The target was holo-[acyl-carrier-protein] synthase from Neisseria meningitidis serogroup C, the enzyme that attaches the phosphopantetheine arm to acyl carrier protein. The site combined helical surfaces with neighbouring strands and loops, and the binder was an antibody Fv.

Target sequence: MIYGIGTDIVSLKRIIRLNKKFGQAFAGRILTPEELLEFPQAGKPVNYLAKRFAAKEAFAKAVGTGIRGAVSFRNIGIGHDALGKPEFFYGPALSKWLEEQGISRVSLSMSDEEDTVLAFVVAEK

Starting antibody: VH: QITLKESGPTLVKPTQTLTLTCTVSGFSLTSYAVNWIRQPPGKALEWLGVITRKGYAIYNAAFMSRLTITKDNSKNQVVLTMNNMDPVDTATYYCARTARGTVNIFFDYWGQGTLVTVSS VL: DIQMTQSPSSLSASVGDRVTITCKASQDIEYGLAWYQQKPGKAPKLLIYDAATRFTGVPDRFSGSGYGTDFTFTISSLQPEDIATYFCQQSYEVQATFGQGTKLEIK

Backbone model:
């Protein structure tokens, strides 16, 4: 049963502008500690940030809150399974919140073009 | 079966360069980041730095001018190099693996540690 | 840097006692706290992560709680093999920082 869906489209130009506005701290605002370990080796740093930003915004839309409370950039992690498929990881506050809402699974799909990233998220109960 | 083991000299003279090797088994260095952490006698643990799965190193700002962390994935080895050693750098040096599947940074497996004494 | 202040520095208790150790962070770290056990001459072992989650194979007598700045580690019924130093670690940032440790002894 679908709890909600969320999509987000992010231009790379928007990420460049946000990077300039917040300086070196921007990555620290939107990435989890584990993602910050991997970020320096990203072949396309702006694209890496755009994918995480879009995925986390789409997550927040799918669960219906926007980025607030337990649904925060630092509580939403994106990793990859053994096949390289993107998957979500959660901080404990968010994990508990999802359980309280009856959300049993949240799926992520991403696509990108030269200048644009799309994230699509489905939350299931 | 997951193990990490530190090896290298146990005695270093002031100003010399320390080189320690962490040899890992039971996991791939392409799958897990490995950290260097030290404990001076009678003091708290100090995080020195990490080498990521992709081979990028991040250092504690207090030590970054003296540290280099590298690895060889095929040899299952992570190497710490620390320049200009001083007696205050006397400590037990550990390597430790970063846990995965979470958003936070903590260390699920540690080596036994090696005591490095810095004295004339 | 996020400083971790741990208390008490040492503790003596009897087998079967409930033992409580606290750790305080210099800033809000949410649930970003881990607890370790270190026996003399041995490597640290992870017990608790994300403030309250037991690591695989850790006995039920070990537990943790807390959020924000104040965290508690509890051994519900002390066993002889629990003689060790226990320390906390903030896991909120890439650069870990550690409490100074609590040495636990059996009376």
């Amino acid at each position: 049963m679908i709890y909600g869906i969320g999509t987000d489209i992010v231009s790379l130009k928007r990420i460049i502008r946000l990077n300039k506005k917040f300086g070196q701290a921007f990555a620290g605002r939107i990435l989890t500690p584990e993602e910050l370990l991997e970020f320096p080796q990203a072949g396309k740093p702006v694209n890496y940030l755009a994918k995480r930003f879009a995925a986390k915004e789409a997550f927040a839309k799918a669960v219906g809150t926007g980025i607030r409370g337990a649904v925060s950039f630092r509580n939403i992690g994106i990793g990859h399974d053994a096949l390289g498929k993107p998957e979500f990881f959660y901080g404990p506050a968010l994990s508990k919140w999802l359980e309280e809402q009856g959300i049993s699974r949240v799926s992520l799909s991403m696509s990108d073009e030269e200048d644009t990233v799309l994230a699509f998220v489905v939350a299931e109960k | 079966q997951i193990t990490l083991k530190e090896s290298g000299p146990t005695l270093v003279k002031p100003t010399q360069t320390l080189t320690l090797t962490c040899t890992v088994s039971g996991f791939s260095l392409t799958s897990y980041a490995v950290n260097w952490i030290r404990q001076p006698p009678g003091k708290a643990l100090e995080w020195l730095g990490v080498i990521t799965r992709k081979g990028y190193a991040i250092y504690n700002a207090a030590f970054m001018s003296r540290l280099t962390i590298t690895k060889d994935n095929s040899k299952n080895q992570v190497v710490l190099t620390m320049n200009n050693m001083d007696p205050v750098d006397t400590a037990t040096y550990y390597c430790a693996r970063t846990a995965r599947g979470t958003v936070n940074i903590f260390f699920d497996y540690w080596g036994q540690g090696t005591l490095v004494t810095v004295s004339s | 840097d996020i400083q971790m202040t741990q208390s008490p520095s040492s503790l003596s208790a009897s087998v079967g006692d409930r033992v409580t150790i606290t750790c305080k962070a210099s800033q809000d770290i949410e649930y970003g706290l881990a607890w370790y056990q270190q026996k003399p001459g041995k490597a640290p072992k992870l017990l608790i992560y994300d403030a309250a989650t037991r690591f695989t194979g850790v006995p039920d007598r070990f537990s943790g709680s807390g959020y924000g700045t104040d965290f508690t580690f509890t051994i519900s019924s002390l066993q002889p093999e629990d003689i060790a130093t226990y320390f906390c670690q903030q896991s909120y940032e890439v650069q870990a920082t550690f409490g100074q440790g609590t040495k636990l002894e059996i009376k």

All structures and binding changes here were computed, and none was measured experimentally. Heavy- and light-chain residues carry the prefixes H: and L:, target residues have none, and numbering runs sequentially along each chain. Each step altered the incumbent, the best design so far.

The first step was H:Y56→M/L:Y31→V. The heavy-chain tyrosine, in CDR-H2, had rested on P40 and Q41, and the light-chain one, in CDR-L1, on P92 and A93. The variant was probably a poorer predicted binder and was dropped. Methionine kept only Q41 and valine only P92, suggesting that broad rings covered these proline-containing patches better.

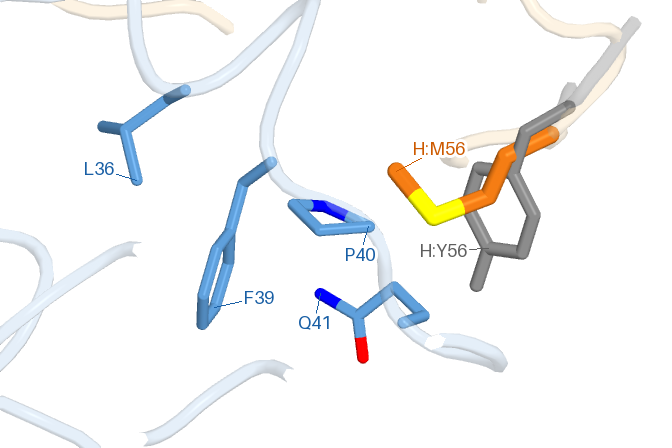
H:Y56→M near the target's P40 and Q41, with the old side chain gray, the new one orange and target residues blue. Only one of the repeated predictions is pictured each time, with dashes for its possible hydrogen bonds; the description keeps to bonds found in a majority of the models.

Next, L:Y31→F removed just the hydroxyl from the ring lying on P92 and A93. It ranked slightly lower and was not kept. Phenylalanine merely grazed A93, and L:Y92 lost its hydrogen bonds to R74, although H:N104 and L:E30 gained polar contacts there. The hydroxyl may have helped seat the ring.

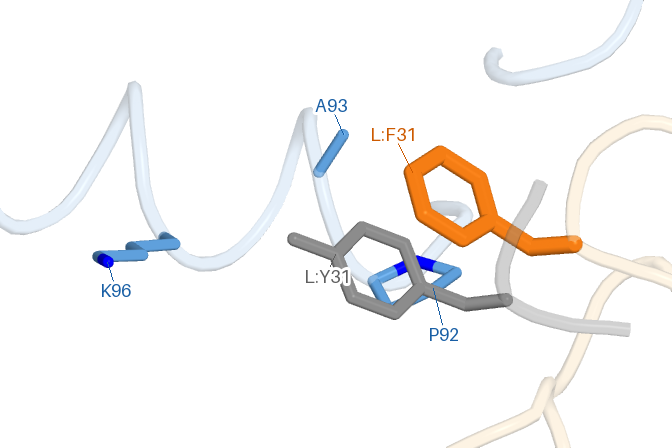
L:Y31→F beside the target's P92, A93 and K96.

H:T52→H/H:R53→N replaced a CDR-H2 threonine touching L37 and an arginine salt-bridged to E38. The predicted effect was negative, so the starting design stayed. Histidine still met L37, but asparagine found no lasting partner. Losing the charge pair plausibly outweighed new hydrogen bonds from H:Y56 to the target backbone.

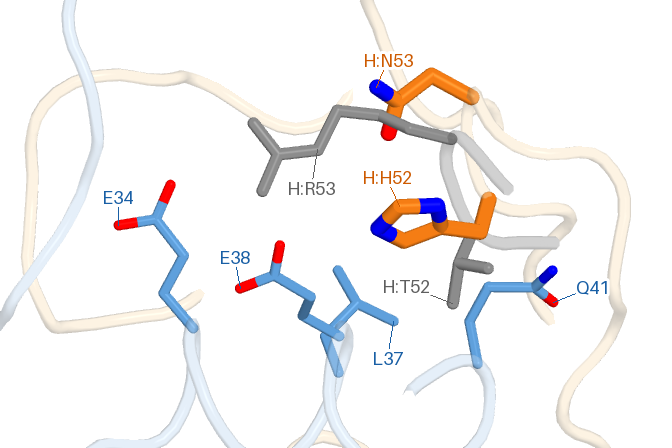
H:T52→H/H:R53→N with the target's L37 and E38.

In H:I58→Y/H:T102→R, the outgoing CDR-H2 isoleucine had leaned on L37, while the CDR-H3 threonine only brushed E34. This was a better predicted binder and became the incumbent. Tyrosine retained L37, reached Q41 and hydrogen-bonded to the backbone of F39, whereas arginine remained peripheral. The ring's longer reach may have helped, as may a positive charge near E34; the step did not separate them.

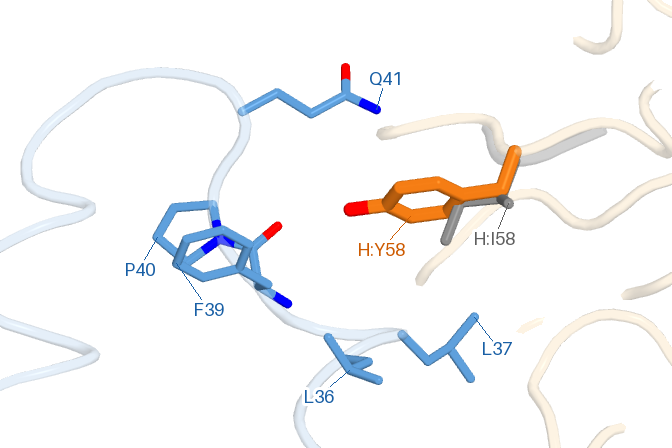
H:I58→Y among the target's L37, F39 and Q41.

Then came H:V103→A/L:Y92→T. The CDR-H3 valine had contacted T32, Y90 and G91 and shared a backbone hydrogen bond with E34. The CDR-L3 tyrosine had lain against R74 while bonding to it through its own backbone. The pair was predicted to weaken binding and was discarded. The backbone bonds survived, but packing against Y90, G91 and R74 vanished, suggesting that side-chain bulk mattered at one or both positions.

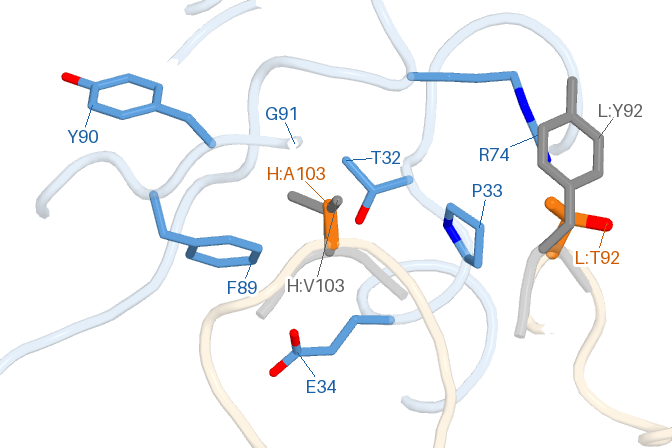
H:V103→A/L:Y92→T with the target's T32, R74, Y90 and G91.

H:R102→T/L:F55→H undid the arginine skimming E34 and replaced a CDR-L2 phenylalanine with no consistent target contact. Predicted binding was essentially unchanged, and the incumbent stood. Threonine lightly touched E34, F89 and Y90, and histidine remained unengaged. Neither position seemed to bear much load in this setting.

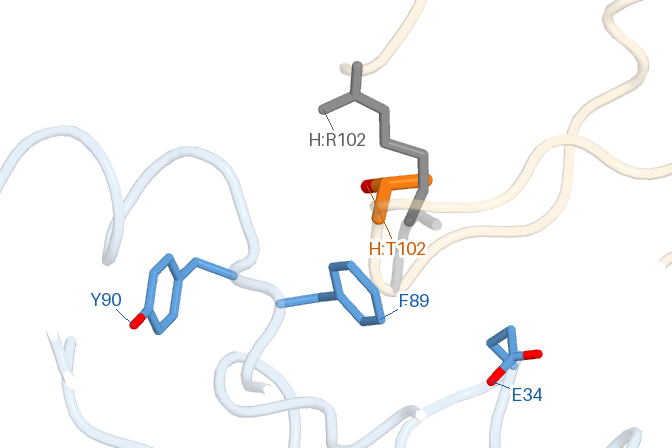
H:R102→T near the target's E34, F89 and Y90.

H:T52→K/H:R100→N changed the threonine against L37 and a CDR-H3 arginine at the edge of E34. It ranked far lower and was rejected. The antibody could not be placed reliably, leaving no contacts to interpret. A long, charged lysine may have fitted poorly beside the leucine, or the arginine's charge may have been missed.

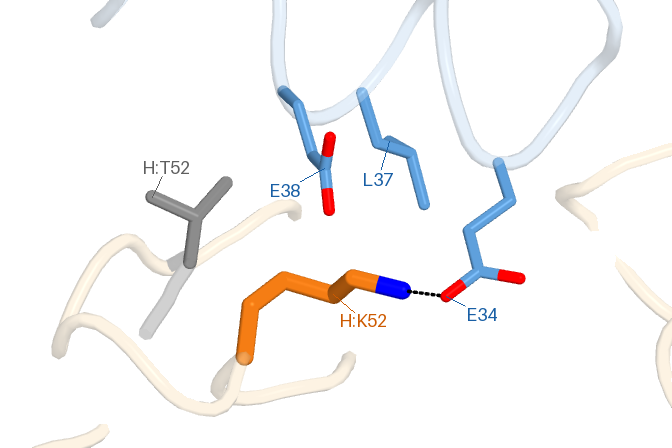
H:T52→K with the target's E34, L37 and E38.

The following step, H:T52→R/H:Y56→Q, exchanged the same neighbour of L37 and the ring covering P40 and Q41. A large predicted loss left the incumbent in place. The binding geometry became uncertain, so crowding near L37 and the loss of aromatic packing were only possible explanations.

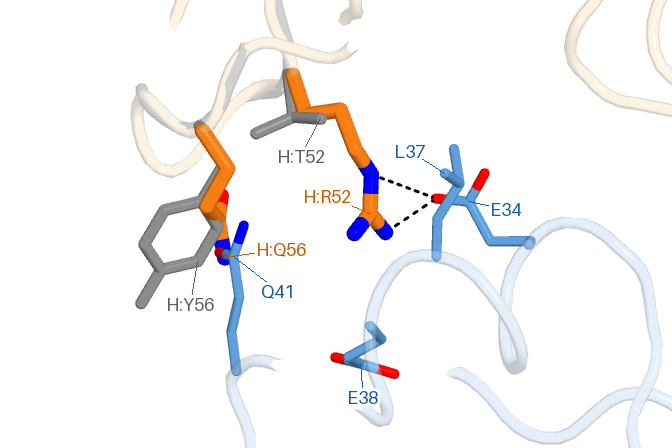
H:T52→R/H:Y56→Q near the target's L37, E38 and Q41, with the old binder superimposed on the new pose.

H:Y58→K replaced the tyrosine that touched L37 and Q41 and bonded to the F39 backbone. It ranked about level, and tyrosine was retained. Lysine still lay against L37, while the backbones of H:K54, H:G55 and H:Y56 gained hydrogen bonds to Q41. Its hydrocarbon stem and those new bonds may have compensated for the ring.

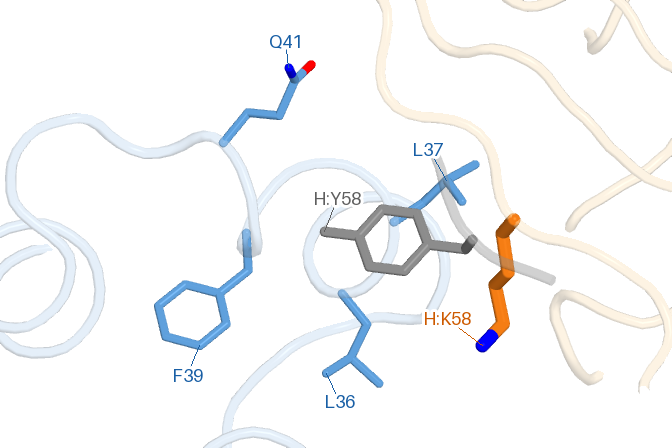
H:Y58→K beside the target's L37, F39 and Q41.

H:T52→M/L:Y31→K altered the threonine on L37 together with the tyrosine on P92 and A93. The result was a much poorer predicted binder and was set aside. No dependable complex emerged. Methionine is uncharged, so size might have been the problem shared by all replacements of H:T52, although each came with another substitution.

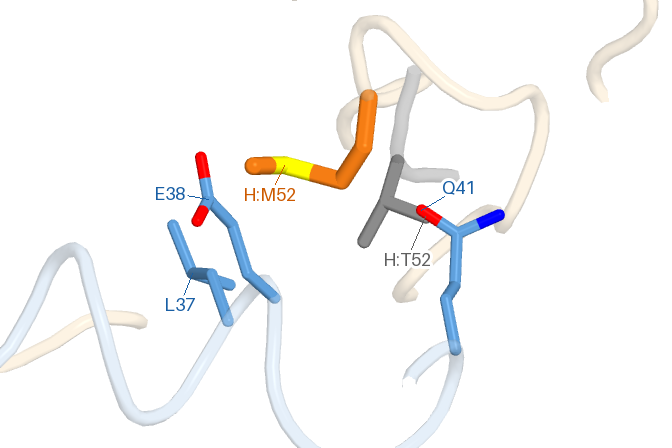
H:T52→M near the target's L37, E38 and Q41.

In H:V50→Y/H:V103→S, the first valine had touched L37 from CDR-H2, and the second had contacted T32, Y90 and G91 and bonded to the E34 backbone. The predicted effect was strongly negative, and both valines stayed. Without a trustworthy arrangement the cause remained open: tyrosine might have crowded L37, and serine offered less nonpolar surface.

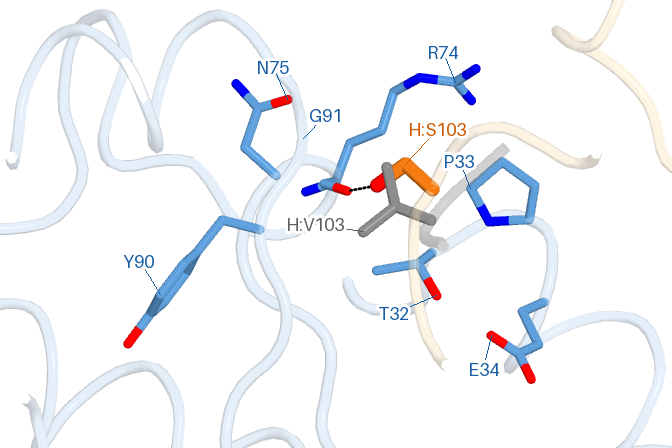
H:V103→S among the target's T32, E34, Y90 and G91.

H:T98→Q lengthened a CDR-H3 residue that had scarcely reached L37. It was predicted to strengthen binding and joined the incumbent. Glutamine only grazed E34 and L37, and some contacts elsewhere disappeared, including that of H:V50 with L37. The contacts did not explain the gain.

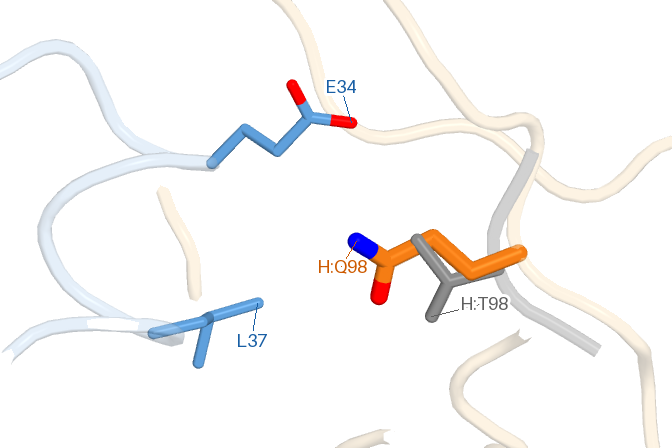
H:T98→Q beside the target's E34 and L37.

H:A99→K/L:Y92→W enlarged a CDR-H3 alanine marginally touching E34 and the tyrosine lying on R74. The variant ranked lower and was not adopted. Tryptophan preserved the R74 interactions, but lysine formed no salt bridge with E34. H:R53 lost packing against E38 and H:Y56 against P40, hinting at an unfavorable shift of CDR-H2.

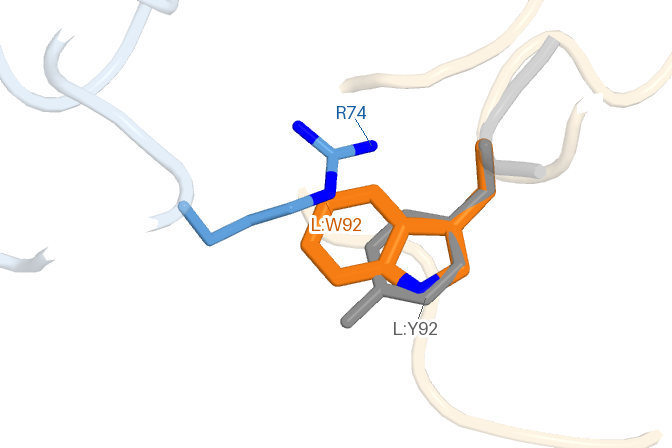
L:Y92→W against the target's R74.

H:R100→H/L:V94→M replaced the arginine bordering E34 and a CDR-L3 valine seated on P33 and L37. This brought a predicted loss, and the incumbent held. Histidine stayed marginal, while methionine touched L36 and L37 but gave up P33. The same CDR-H2 packing was lost as in the previous step. Either the longer side chain or the reduced positive charge could have been responsible.

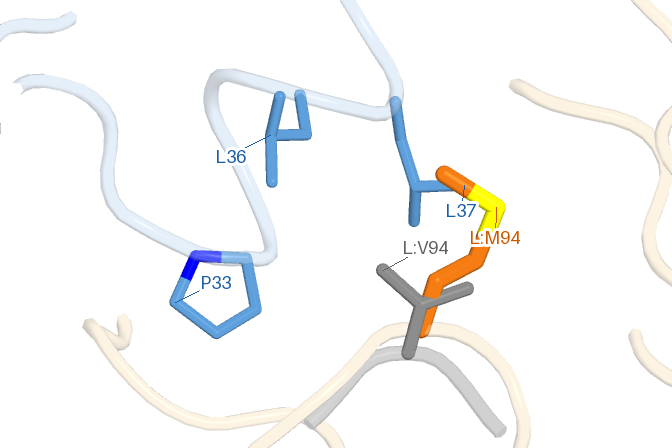
L:V94→M with the target's P33, L36 and L37.

L:E30→L/L:Y92→D changed a CDR-L1 glutamate on the fringe of R74 and N75, plus the tyrosine against R74. It ranked far lower and was abandoned. No reliable binding mode was found. Aspartate might seem a natural partner for arginine, but R74 may have preferred a flat ring; removing the glutamate could also have hurt.

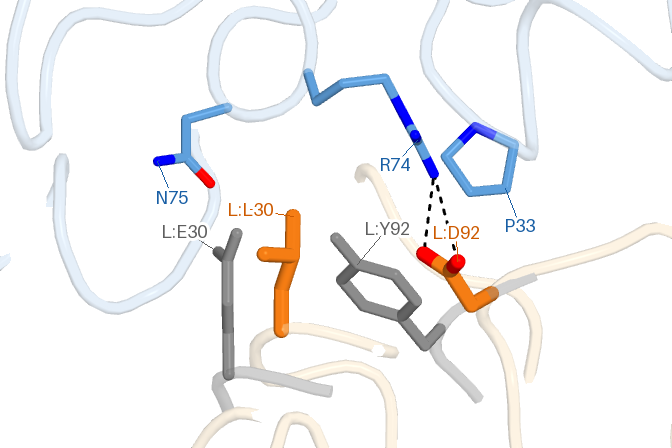
L:E30→L/L:Y92→D near the target's P33, R74 and N75.

H:G101→Y/L:Y92→W replaced a CDR-H3 glycine whose backbone bonded to E34 and again enlarged the ring on R74. The pair ranked higher and became the incumbent. Tyrosine kept the E34 bond and added packing on the strand residues G79 and F89. Tryptophan maintained the R74 contacts, and H:V103 gained contacts with R74 and N75. Covering fresh surface plausibly helped, though neither substitution was tested alone.

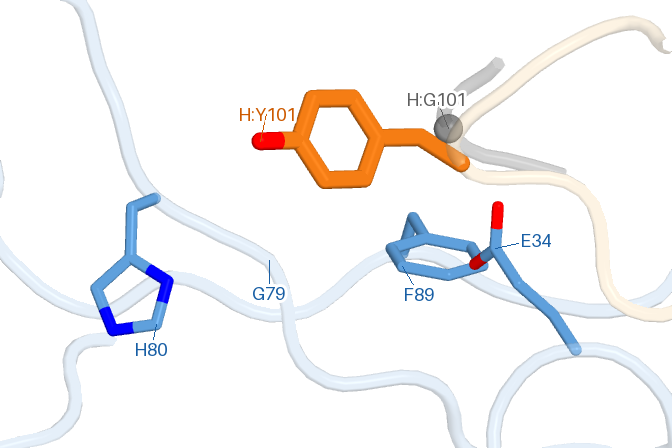
H:G101→Y with the target's E34, G79, H80 and F89.

H:Y101→G/H:R102→T removed that ring from G79 and F89, along with the arginine lightly touching E34 and F89. It was predicted to weaken binding greatly and was rejected. Glycine only brushed F89 and no longer bonded to E34, threonine stayed peripheral, and H:V103 lost its R74 bond and F89 packing. Since an earlier variant containing H:R102→T had changed little, the missing tyrosine was the likelier cause.

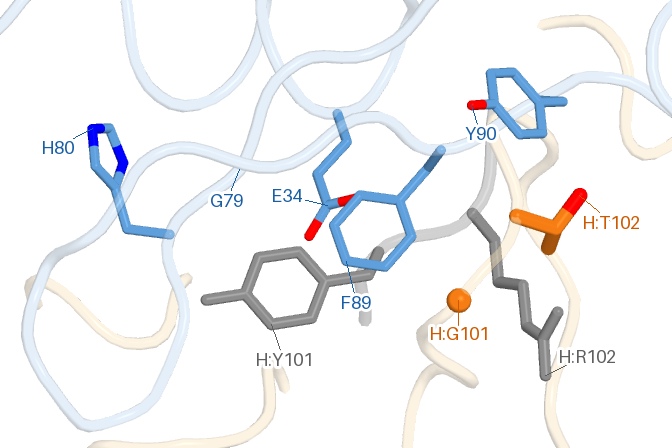
H:Y101→G/H:R102→T near the target's E34, G79, F89 and Y90.

The best design therefore carried H:I58→Y/H:T98→Q/H:G101→Y/H:T102→R/L:Y92→W. It was a far better predicted binder than the start, with a confidently modelled interface.

Final antibody: VH: QITLKESGPTLVKPTQTLTLTCTVSGFSLTSYAVNWIRQPPGKALEWLGVITRKGYAYYNAAFMSRLTITKDNSKNQVVLTMNNMDPVDTATYYCARQARYRVNIFFDYWGQGTLVTVSS VL: DIQMTQSPSSLSASVGDRVTITCKASQDIEYGLAWYQQKPGKAPKLLIYDAATRFTGVPDRFSGSGYGTDFTFTISSLQPEDIATYFCQQSWEVQATFGQGTKLEIK

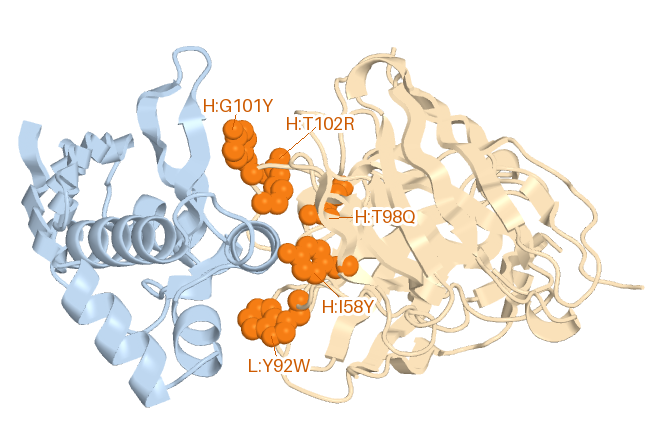
The whole final complex, with the target pale blue, the binder pale orange and side chains that differ from the start as orange spheres.

Overall, the predictions favored broad nonpolar coverage supported by selected polar contacts. They favored aromatic rings at H:101 over G79 and F89, at L:92 against R74, at L:31 over P92 and A93, and probably at H:56 by Q41. Compact hydrophobic residues suited H:103 near T32 and G91, and H:105 and L:94 around P33, while arginine at H:53 supplied the salt bridge to E38. Position H:58 accepted either tyrosine or lysine against L37, and glutamine was preferred to threonine at H:98 for no evident structural reason. The changes to avoid, judged mostly from paired substitutions, were larger residues at H:50, H:52 or L:94 around L37, a smaller one at H:103, and loss of the E38 charge pair or the interface rings.